Minibinder variants against a Herbaspirillum DUF3828 domain-containing protein

The binder covers a surface of this Herbaspirillum protein that is made mostly of loops, with parts of helices and strands alongside. The surface mixes hydrophobic side chains with acidic groups and stretches of backbone that are open to hydrogen bonding. The binder is a three-helix minibinder of 76 residues. Every structure and outcome here reflects how a structure prediction model sees the interface, and none comes from an experiment.

Target sequence: MTTLHRPAPPPRPASPSASPSASPAAAPSSAHALRTGAGAVALGMLLTLSGCNNFSGEEQQQAEVVGDFYRIHLKHNAPGLPSADELKQFEPLVSRSLYNLLTRAEAADARYQAAAGPQAAPIVEGDLFTSLFEGATSFAVQSCDSEADRAACQVAFRYQQSGSDESWNDKILLVRENRQWRIDDIEFIGNDQSSQREYLTDNLSDAIQQTE

Starting binder sequence: MYEELVELAREYKKRLKDSKNEEEFEKFLEEFEKKAKEIAEKYNDSLRYLGIGLRRMKKFLRDKFKQIMKEREAAQ

This is the structural model for those sequences.
């Protein structure tokens, strides 16, 4: 009986990533595809073999979860806390802890709205899931790195609308739960990695506390 | 209120390079914060100007100002 897998060649390495295909600027900023979202890491079938896009299965799964999340978010194109429909779509993509926190924030907002009257603004204004208040018009998952049951994906965002053109990066934090990768938090980096860190879960906790 | 804040942010982003140093930027940011709070007050919502949205807009402006200052230093 031959061990056919032991020497499985590691998917290597090293192709230098300098493949500057001069794609015309498709609205999504993805160089070849326009596949904002879903595995922006995969130009169609690019995950195969062309050089540096040979992600491990773990990294591909991580990128897919993050891409699915932002595809849903950008499709709804709504500031603030997610709608009930949006939250239901997020449920399989986020950790139990993050889901519970989002649900608690929704409940806090509902109590605030009921008490504050018809002109009250929501407890969270602006985009909740990226560094820019206006939100993003496109995104690309740049890379994912993981160790054990934790992962982080770097995501490039762009807002291009009405004479504005802003770009930034944020870091999406994931955990493995029940053998599935789930978004657990967002680290808002924006345009300055040296500034004080801001996290989605802290923002949600603060918003809830302000209504108590 | 969201649309008004987006317009305010757009205006202040255009003016950002008018700040020549950190003292001018801090006054610029105080002015921005005052204007944002005036917008929020129209919606009977004092919670708003202490909230996440204002903090994030201020951070983004500060991050961009730091980039401008680095570019100015590199051009000297």
């Amino acid at each position: 009986m031959t061990t056919l897998h032991r020497p499985a060649p590691p998917p290597r390495p090293a192709s230098p990533s300098a493949s500057p295909s001069a794609s015309p600027a498709a609205a999504p900023s993805s160089a070849h595809a326009l596949r904002t979202g879903a595995g922006a890491v995969a130009l169609g079938m690019l995950l195969t073999l062309s050089g540096c896009n040979n992600f491990s299965g773990e990294e591909q799964q991580q990128a897919e979860v993050v891409g699915d999340f932002y595809r849903i978010h950008l499709k709804h194109n709504a500031p603030g806390l997610p709608s009930a429909d949006e939250l239901k779509q997020f449920e399989p993509l986020v950790s139990r802890s993050l889901y519970n926190l989002l649900t608690r924030a929704e409940a806090a907002d509902a109590r605030y709205q009921a008490a504050a009257g018809p002109q009250a603004a929501p407890i969270v204004e602006g985009d909740l899931f990226t560094s820019l208040f206006e939100g993003a018009t496109s995104f690309a998952v740049q890379s994912c790195d993981s160790e054990a049951d934790r992962a982080a994906c770097q995501v490039a965002f762009r807002y291009q609308q009405s004479g504005s053109d802003e770009s930034w990066n944020d870091k999406i934090l994931l955990v493995r739960e029940n053998r599935q990768w789930r978004i657990d938090d967002i680290e808002f980096i924006g345009n300055d990695q040296s500034s004080q860190r801001e996290y989605l879960t802290d923002n949600l906790s603060d918003a809830i506390q302000q209504t108590e | 209120m969201y649309e008004e804040l987006v317009e305010l942010a757009r205006e202040y982003k255009k003016r950002l390079k008018d700040s020549k140093n950190e003292e001018e930027f801090e006054k610029f940011l105080e002015e921005f914060e005052k204007k944002a709070k005036e917008i929020a007050e129209k919606y009977n919502d004092s919670l708003r100007y202490l909230g996440i949205g204002l903090r994030r807009m201020k951070k983004f402006l500060r991050d961009k100002f730091k980039q401008i200052m680095k570019e100015r230093e590199a051009a000297q």

At the start, the binder's first helix lies against target Phe133 and Glu134, while its third helix runs past target Asn203, Leu132 and Asp192. Mutations are always in the binder, and residues numbered above 76 always belong to the target. Each design is made from and compared with the baseline, meaning the best design so far, and its mutations carry forward only if it becomes the new baseline.

With Lys13Arg, the modelled interface improves. Lys13, on the first helix, forms a salt bridge with target Glu134 and only rests against Glu166, whereas arginine pairs with both glutamates. Its broad guanidinium group probably suits this acidic patch better than lysine's amine does. Contacts also shift elsewhere, with binder Ile52 and Arg55 reaching target Asp206. This design becomes the baseline.

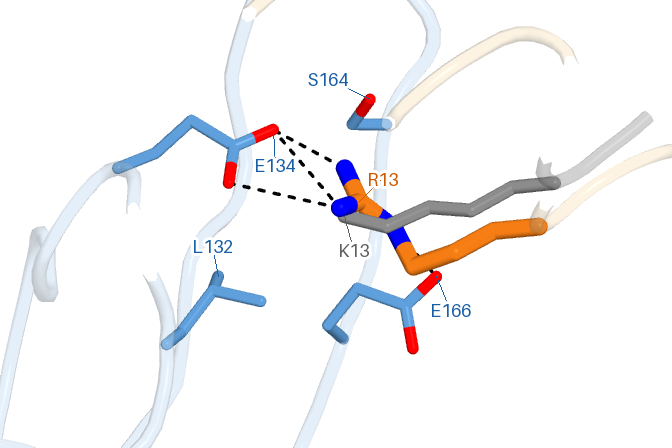
Lys13Arg beside target Leu132, Glu134, Ser164 and Glu166, with the old side chain in gray, the new one in orange and target residues in blue. Here and below, any dashes link polar atoms that lie close in one sampled model; a bond that most other predictions lack is treated as absent in the text.

Val6Ala leaves the modelled interface about level with the baseline. Alanine at this first-helix position still touches target Phe133 and Glu134, so valine's extra methyl groups appear dispensable. The baseline keeps valine.

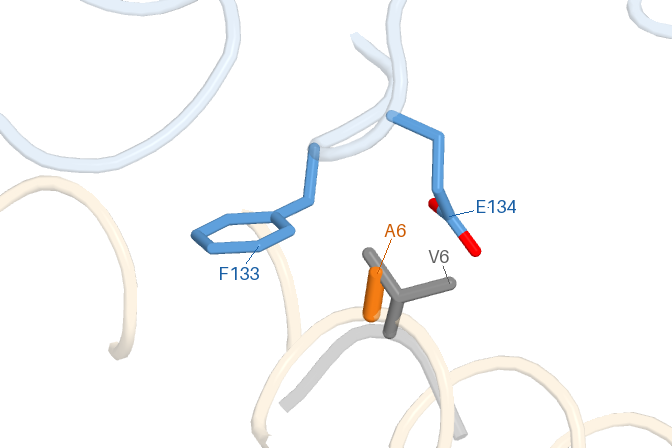
Val6Ala beside target Phe133 and Glu134.

Asn44Lys is predicted to bind about as well as the baseline. Asn44, in the loop before the third helix, has no lasting target contact, and lysine only grazes the region around target Ala116 and Gln119. Neighbouring Asp45 gains a hydrogen bond to target Tyr112, without a clear benefit.

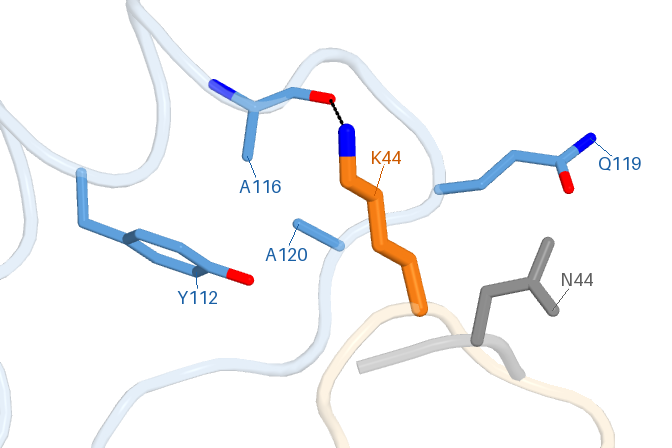
Asn44Lys with target Tyr112, Ala116, Gln119 and Ala120.

Phe60Ala+Gln67Asn makes little difference to predicted binding. On the third helix, Phe60 lies against target Ser131, Leu132 and Trp168, while alanine scarcely reaches Leu132. Position 67 only brushes target Asn191 with either amide. Removing an aromatic ring from a hydrophobic patch is usually costly, and the contacts do not clearly explain this tolerance, though new backbone hydrogen bonds from binder Asn44 may compensate.

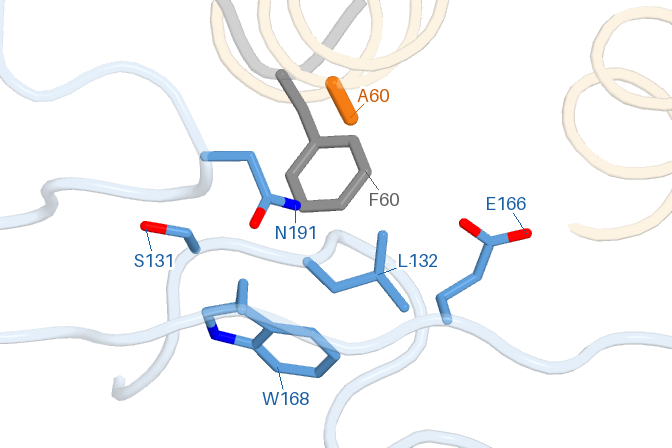
Phe60Ala with target Ser131, Leu132, Glu166 and Trp168.

For Lys14Asn+Lys66Leu, the modelled interface holds steady. Position 14, on the first helix, is marginal to target Gly163 before and after. On the third helix, leucine keeps Lys66's contact with target Asp192 but cannot form its salt bridge, which suggests that this charge pair adds little.

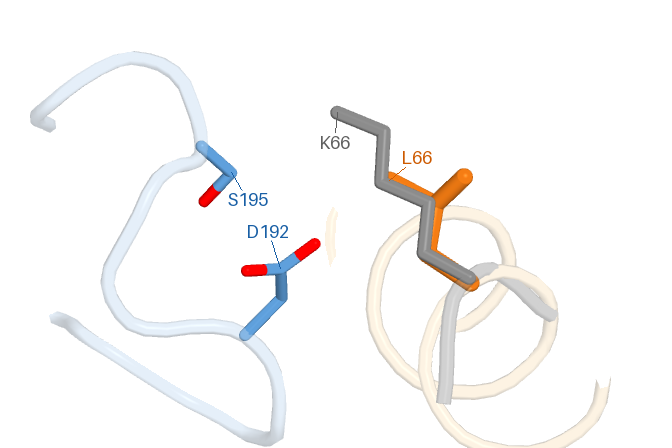
Lys66Leu near target Asp192 and Ser195.

Ile52Tyr+Arg56Thr is predicted to bind much like the baseline. Both sites are on the third helix. Threonine is too short to keep Arg56's hydrogen bonds to the backbone of target Asp127 and Thr130. Tyrosine keeps Ile52's contact with Asn203, trades Asp206 and Ala207 for Val124 and Leu128, and hydrogen bonds to the Leu128 backbone. A gain and a loss on the same target loop may be cancelling.

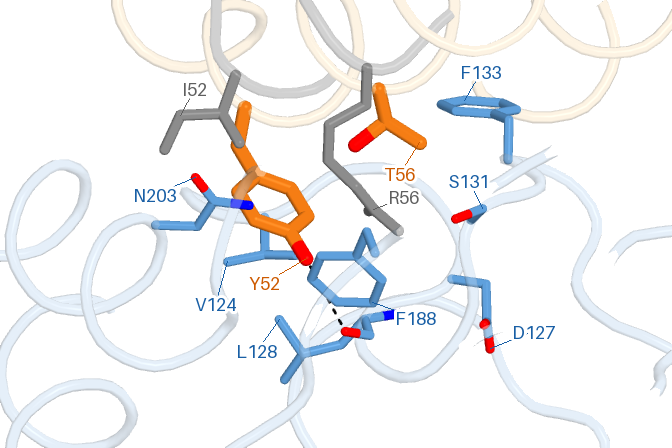
Ile52Tyr+Arg56Thr among target Val124, Asp127, Leu128, Ser131 and Asn203.

Asn44Lys+Arg56Lys is predicted to bind better. Lys56 retains arginine's hydrogen bonds to the backbone of target Asp127 and Thr130, adds Leu128, and leans on Phe188 in place of Glu198. A compact amine may fit well among these backbone carbonyls. Position 44, previously unengaged, now bonds to the backbone of target Ala116 and pairs main chain to main chain with Ala121.

Asn44Lys alone is neutral, which points to Arg56Lys or to the combination, and these designs cannot tell those apart. Both mutations enter the baseline.

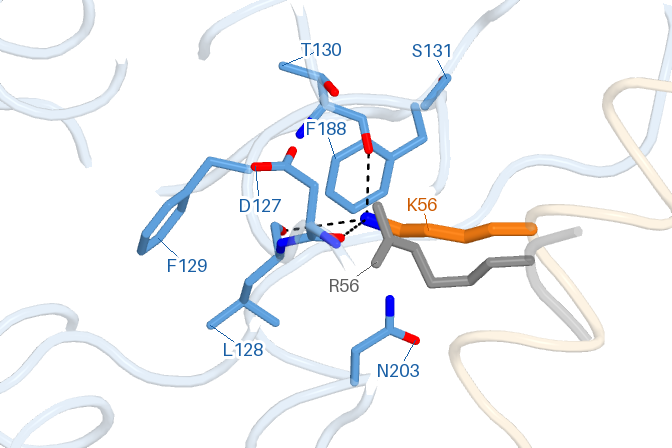
Arg56Lys with the target loop from Asp127 to Ser131, Phe188 and Asn203.

With Lys64Ala+Gln67His, predicted binding is essentially unchanged. The third helix loses both Lys64's salt bridge to target Glu166 and Gln67's contact with Asn191, and neither new residue engages the target steadily. Binder Arg13 still pairs with Glu166, which may make Lys64 redundant.

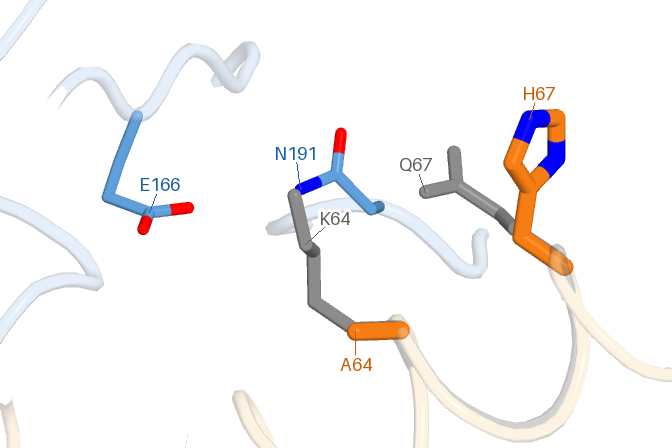
Lys64Ala+Gln67His near target Glu166 and Asn191.

With Arg48Leu+Met57Trp, the modelled interface deteriorates sharply. Leucine, early in the third helix, cannot make Arg48's hydrogen bond to the backbone of target Gln210 and hardly touches that residue. Further along, tryptophan contacts target Phe133 as methionine does, but its rigid bulk may fit poorly where a flexible chain sat. Either mutation or both could be responsible, and the contacts alone do not account for so large a drop.

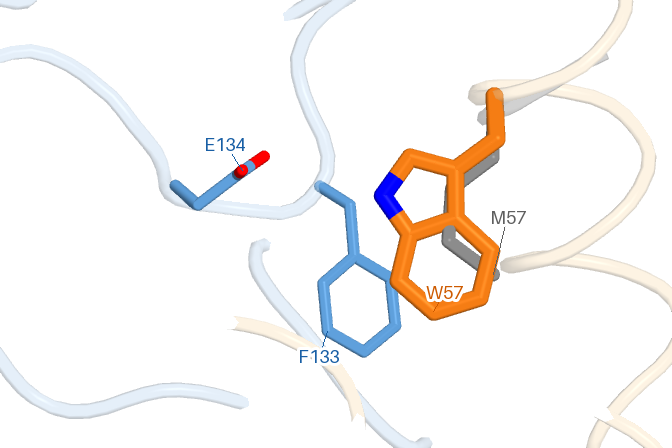
Met57Trp beside target Phe133 and Glu134.

Tyr2Asn has no appreciable effect on the modelled interface. Tyrosine, at the start of the first helix, covers target Pro79, Gly126 and Phe133. Asparagine keeps only Pro79 among these, while its backbone hydrogen bonds to Glu125, perhaps offsetting the lost ring.

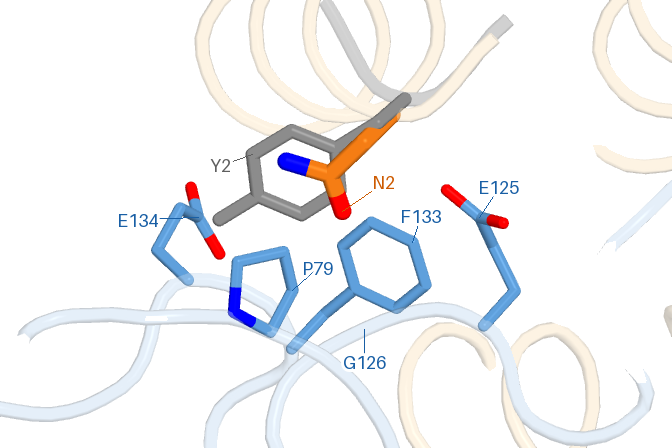
Tyr2Asn with target Pro79, Glu125, Gly126 and Phe133.

Tyr2Phe+Lys44Pro comes out even with the baseline in predicted binding. Phenylalanine preserves tyrosine's packing and adds a backbone hydrogen bond to target Glu125, so the hydroxyl seems unnecessary. Proline has neither a side-chain amine nor a backbone NH, and the loop's bonds to target Ala116 and Ala121 disappear without a net penalty for the pair.

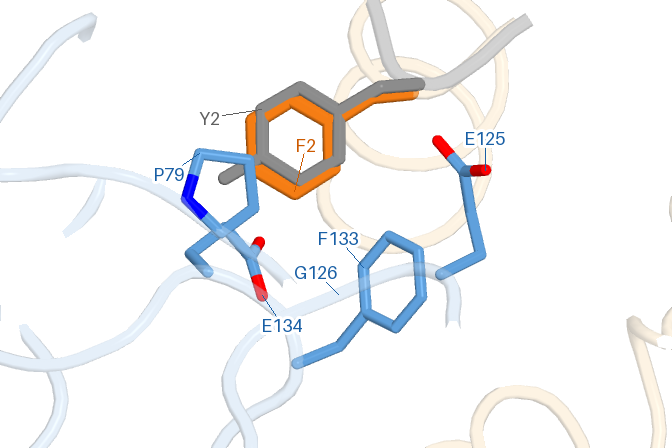
Tyr2Phe with target Pro79, Glu125, Gly126 and Phe133.

Lys59Met is predicted to bind neither better nor worse. Lysine, in the middle of the third helix, hydrogen bonds to target Ser195 and the Ile189 backbone. Methionine instead lies against Ile189 and Glu198, in what looks like an even exchange of polar contact for packing.

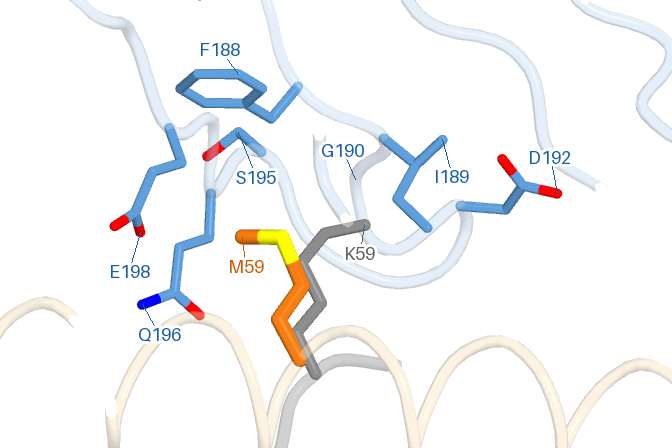
Lys59Met among target Phe188, Ile189, Ser195 and Glu198.

With Val6Ala+Ser46Gly, the modelled interface improves. The mutated residues' own contacts do not explain why: position 6 still touches target Phe133 and Glu134, and position 46, at the head of the third helix, still skims Ala121. Elsewhere, binder Met1 gains contact with Ala121 and Tyr2 packs against and hydrogen bonds to Glu134, while Lys44 loses its bond to Ala116.

Smaller side chains may let the binder settle differently. Val6Ala is neutral on an earlier baseline and Ser46Gly is not tested alone, so the credit stays with the pair. Both carry forward.

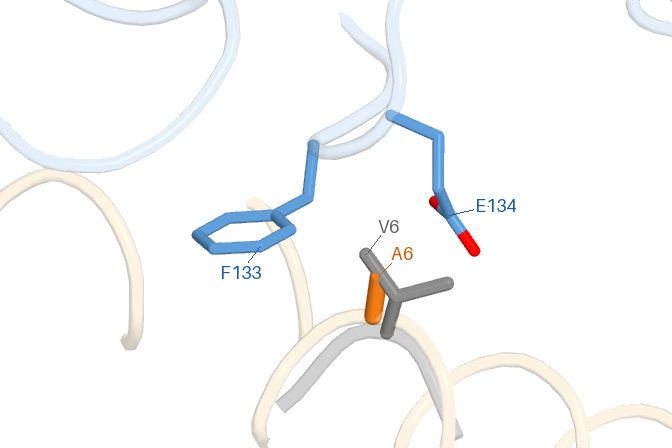
Val6Ala next to target Phe133 and Glu134.

Arg10Leu leaves predicted binding about where it is. Arginine reaches from the first helix to hydrogen bond with target Tyr159 and lie along Ser162 and Ser164. Leucine touches only Ser164, so the wider reach appears optional.

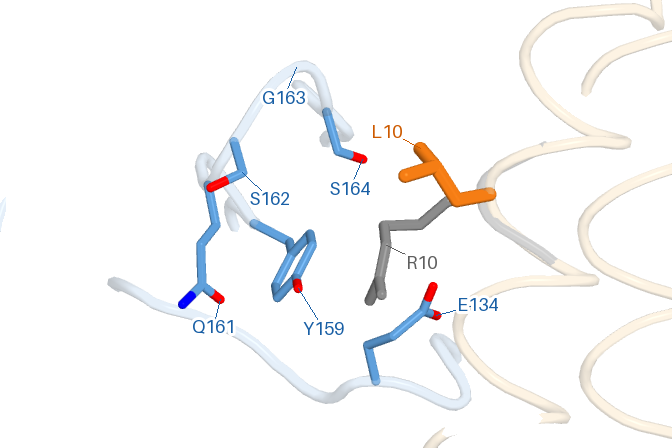
Arg10Leu near target Tyr159, Ser162 and Ser164.

After Tyr49Phe, the modelled interface is much the same. Either ring on the third helix nestles among target Tyr112, Pro122, Ile123, Gln210 and Thr211, and phenylalanine also meets Ala121. This packing apparently has no need of the hydroxyl.

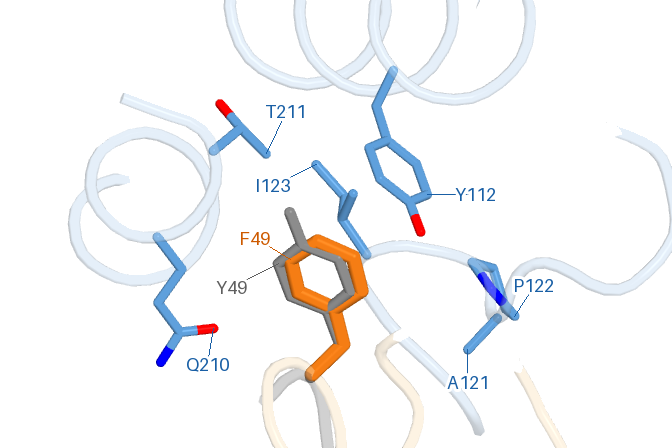
Tyr49Phe among target Tyr112, Ala121, Pro122, Ile123, Gln210 and Thr211.

Lys37Leu is neutral for predicted binding. The position is on the second helix, and neither side chain makes a lasting contact with the target, so the switch from charged to hydrophobic has little to act on.

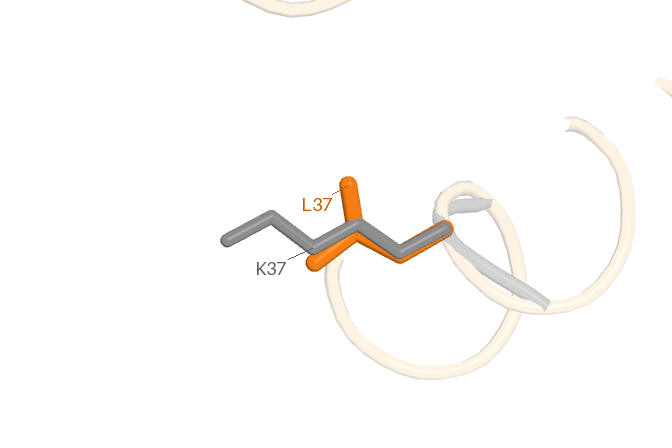
Lys37Leu, with no target residue near enough to be drawn.

Arg10Tyr+Tyr43Phe is predicted to bind on a par with the baseline. Tyr10 replaces arginine's hydrogen bond to target Tyr159 with one to the Ser162 backbone, and rests on Gly163 and Ser164. In the binder loop, either ring at position 43 contacts target Ala121. As with leucine, position 10 appears to accept quite different chemistry.

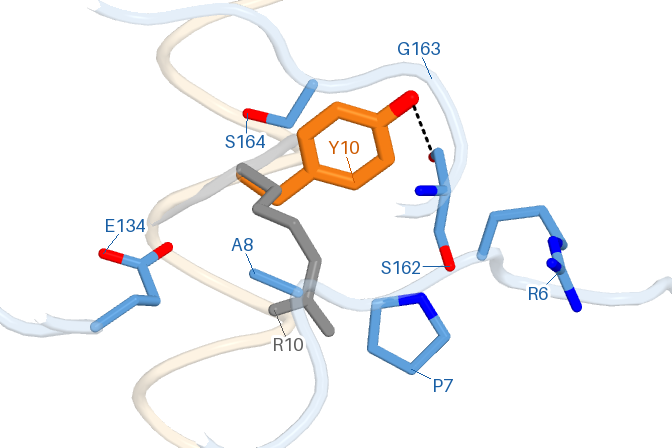
Arg10Tyr near target Glu134, Ser162, Gly163 and Ser164.

Lys59Thr+Gln67Thr produces no clear change in the modelled interface's quality. The short threonines give up Lys59's hydrogen bonds to target Ile189 and Ser195 and Gln67's contact with Asn191, and binder Asp63 loses its bond to the Asn191 backbone. Together with the other variants at these sites, this suggests that the third helix depends little on these contacts.

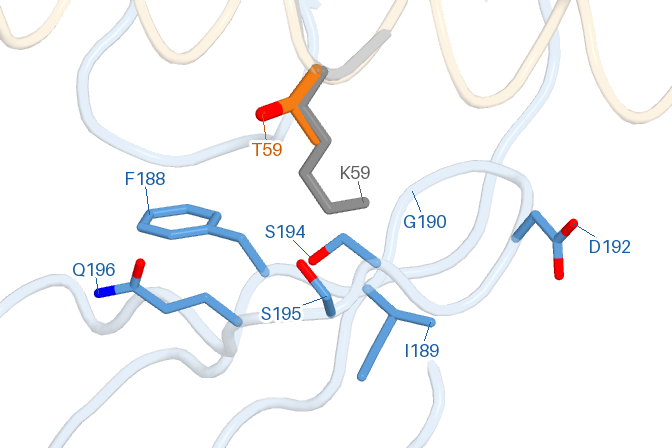
Lys59Thr with target Phe188, Ile189, Asp192 and Ser195.

The best design overall carries Val6Ala+Lys13Arg+Asn44Lys+Ser46Gly+Arg56Lys. It is predicted to bind far better than the start, and its interface is modelled with confidence.

Final binder sequence: MYEELAELAREYRKRLKDSKNEEEFEKFLEEFEKKAKEIAEKYKDGLRYLGIGLRKMKKFLRDKFKQIMKEREAAQ

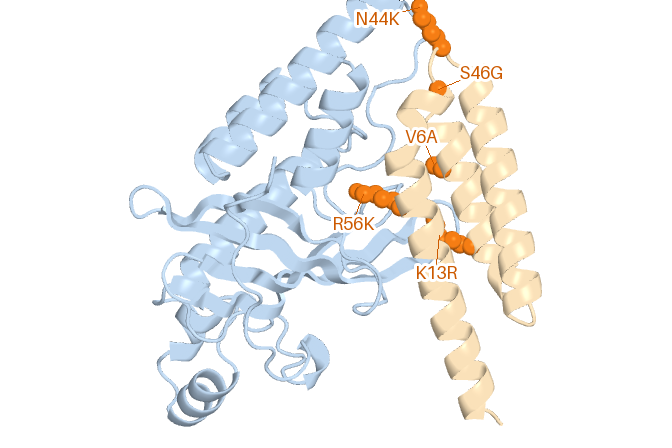
The whole final complex, with the target in pale blue, the binder in pale orange and the side chains that differ from the start as orange spheres.

Against this target, the predictions favor well-placed positive side chains around a hydrophobic centre. The clearest case is arginine at binder position 13, spanning target Glu134 and Glu166. Lysine at 56, bonding to the backbone of target Asp127, Leu128 and Thr130, is favored together with lysine at 44, whose main chain pairs with target Gln119 and Ala121. Small residues at 6 and 46 are likewise favored as a pair.

In the final model, binder Tyr2, Leu5, Ala6 and Met57 surround target Phe133, and an aromatic ring at 49, with or without a hydroxyl, lies against target Tyr112, Pro122 and Ile123. A visible contact is not always a needed one: positions 2, 10, 59, 60, 64, 66 and 67 all accept substitutions with little predicted effect. The change to avoid is leucine at 48 combined with tryptophan at 57. The predictions favor keeping an arginine that reaches the backbone of target Gln210 and a flexible methionine against target Phe133.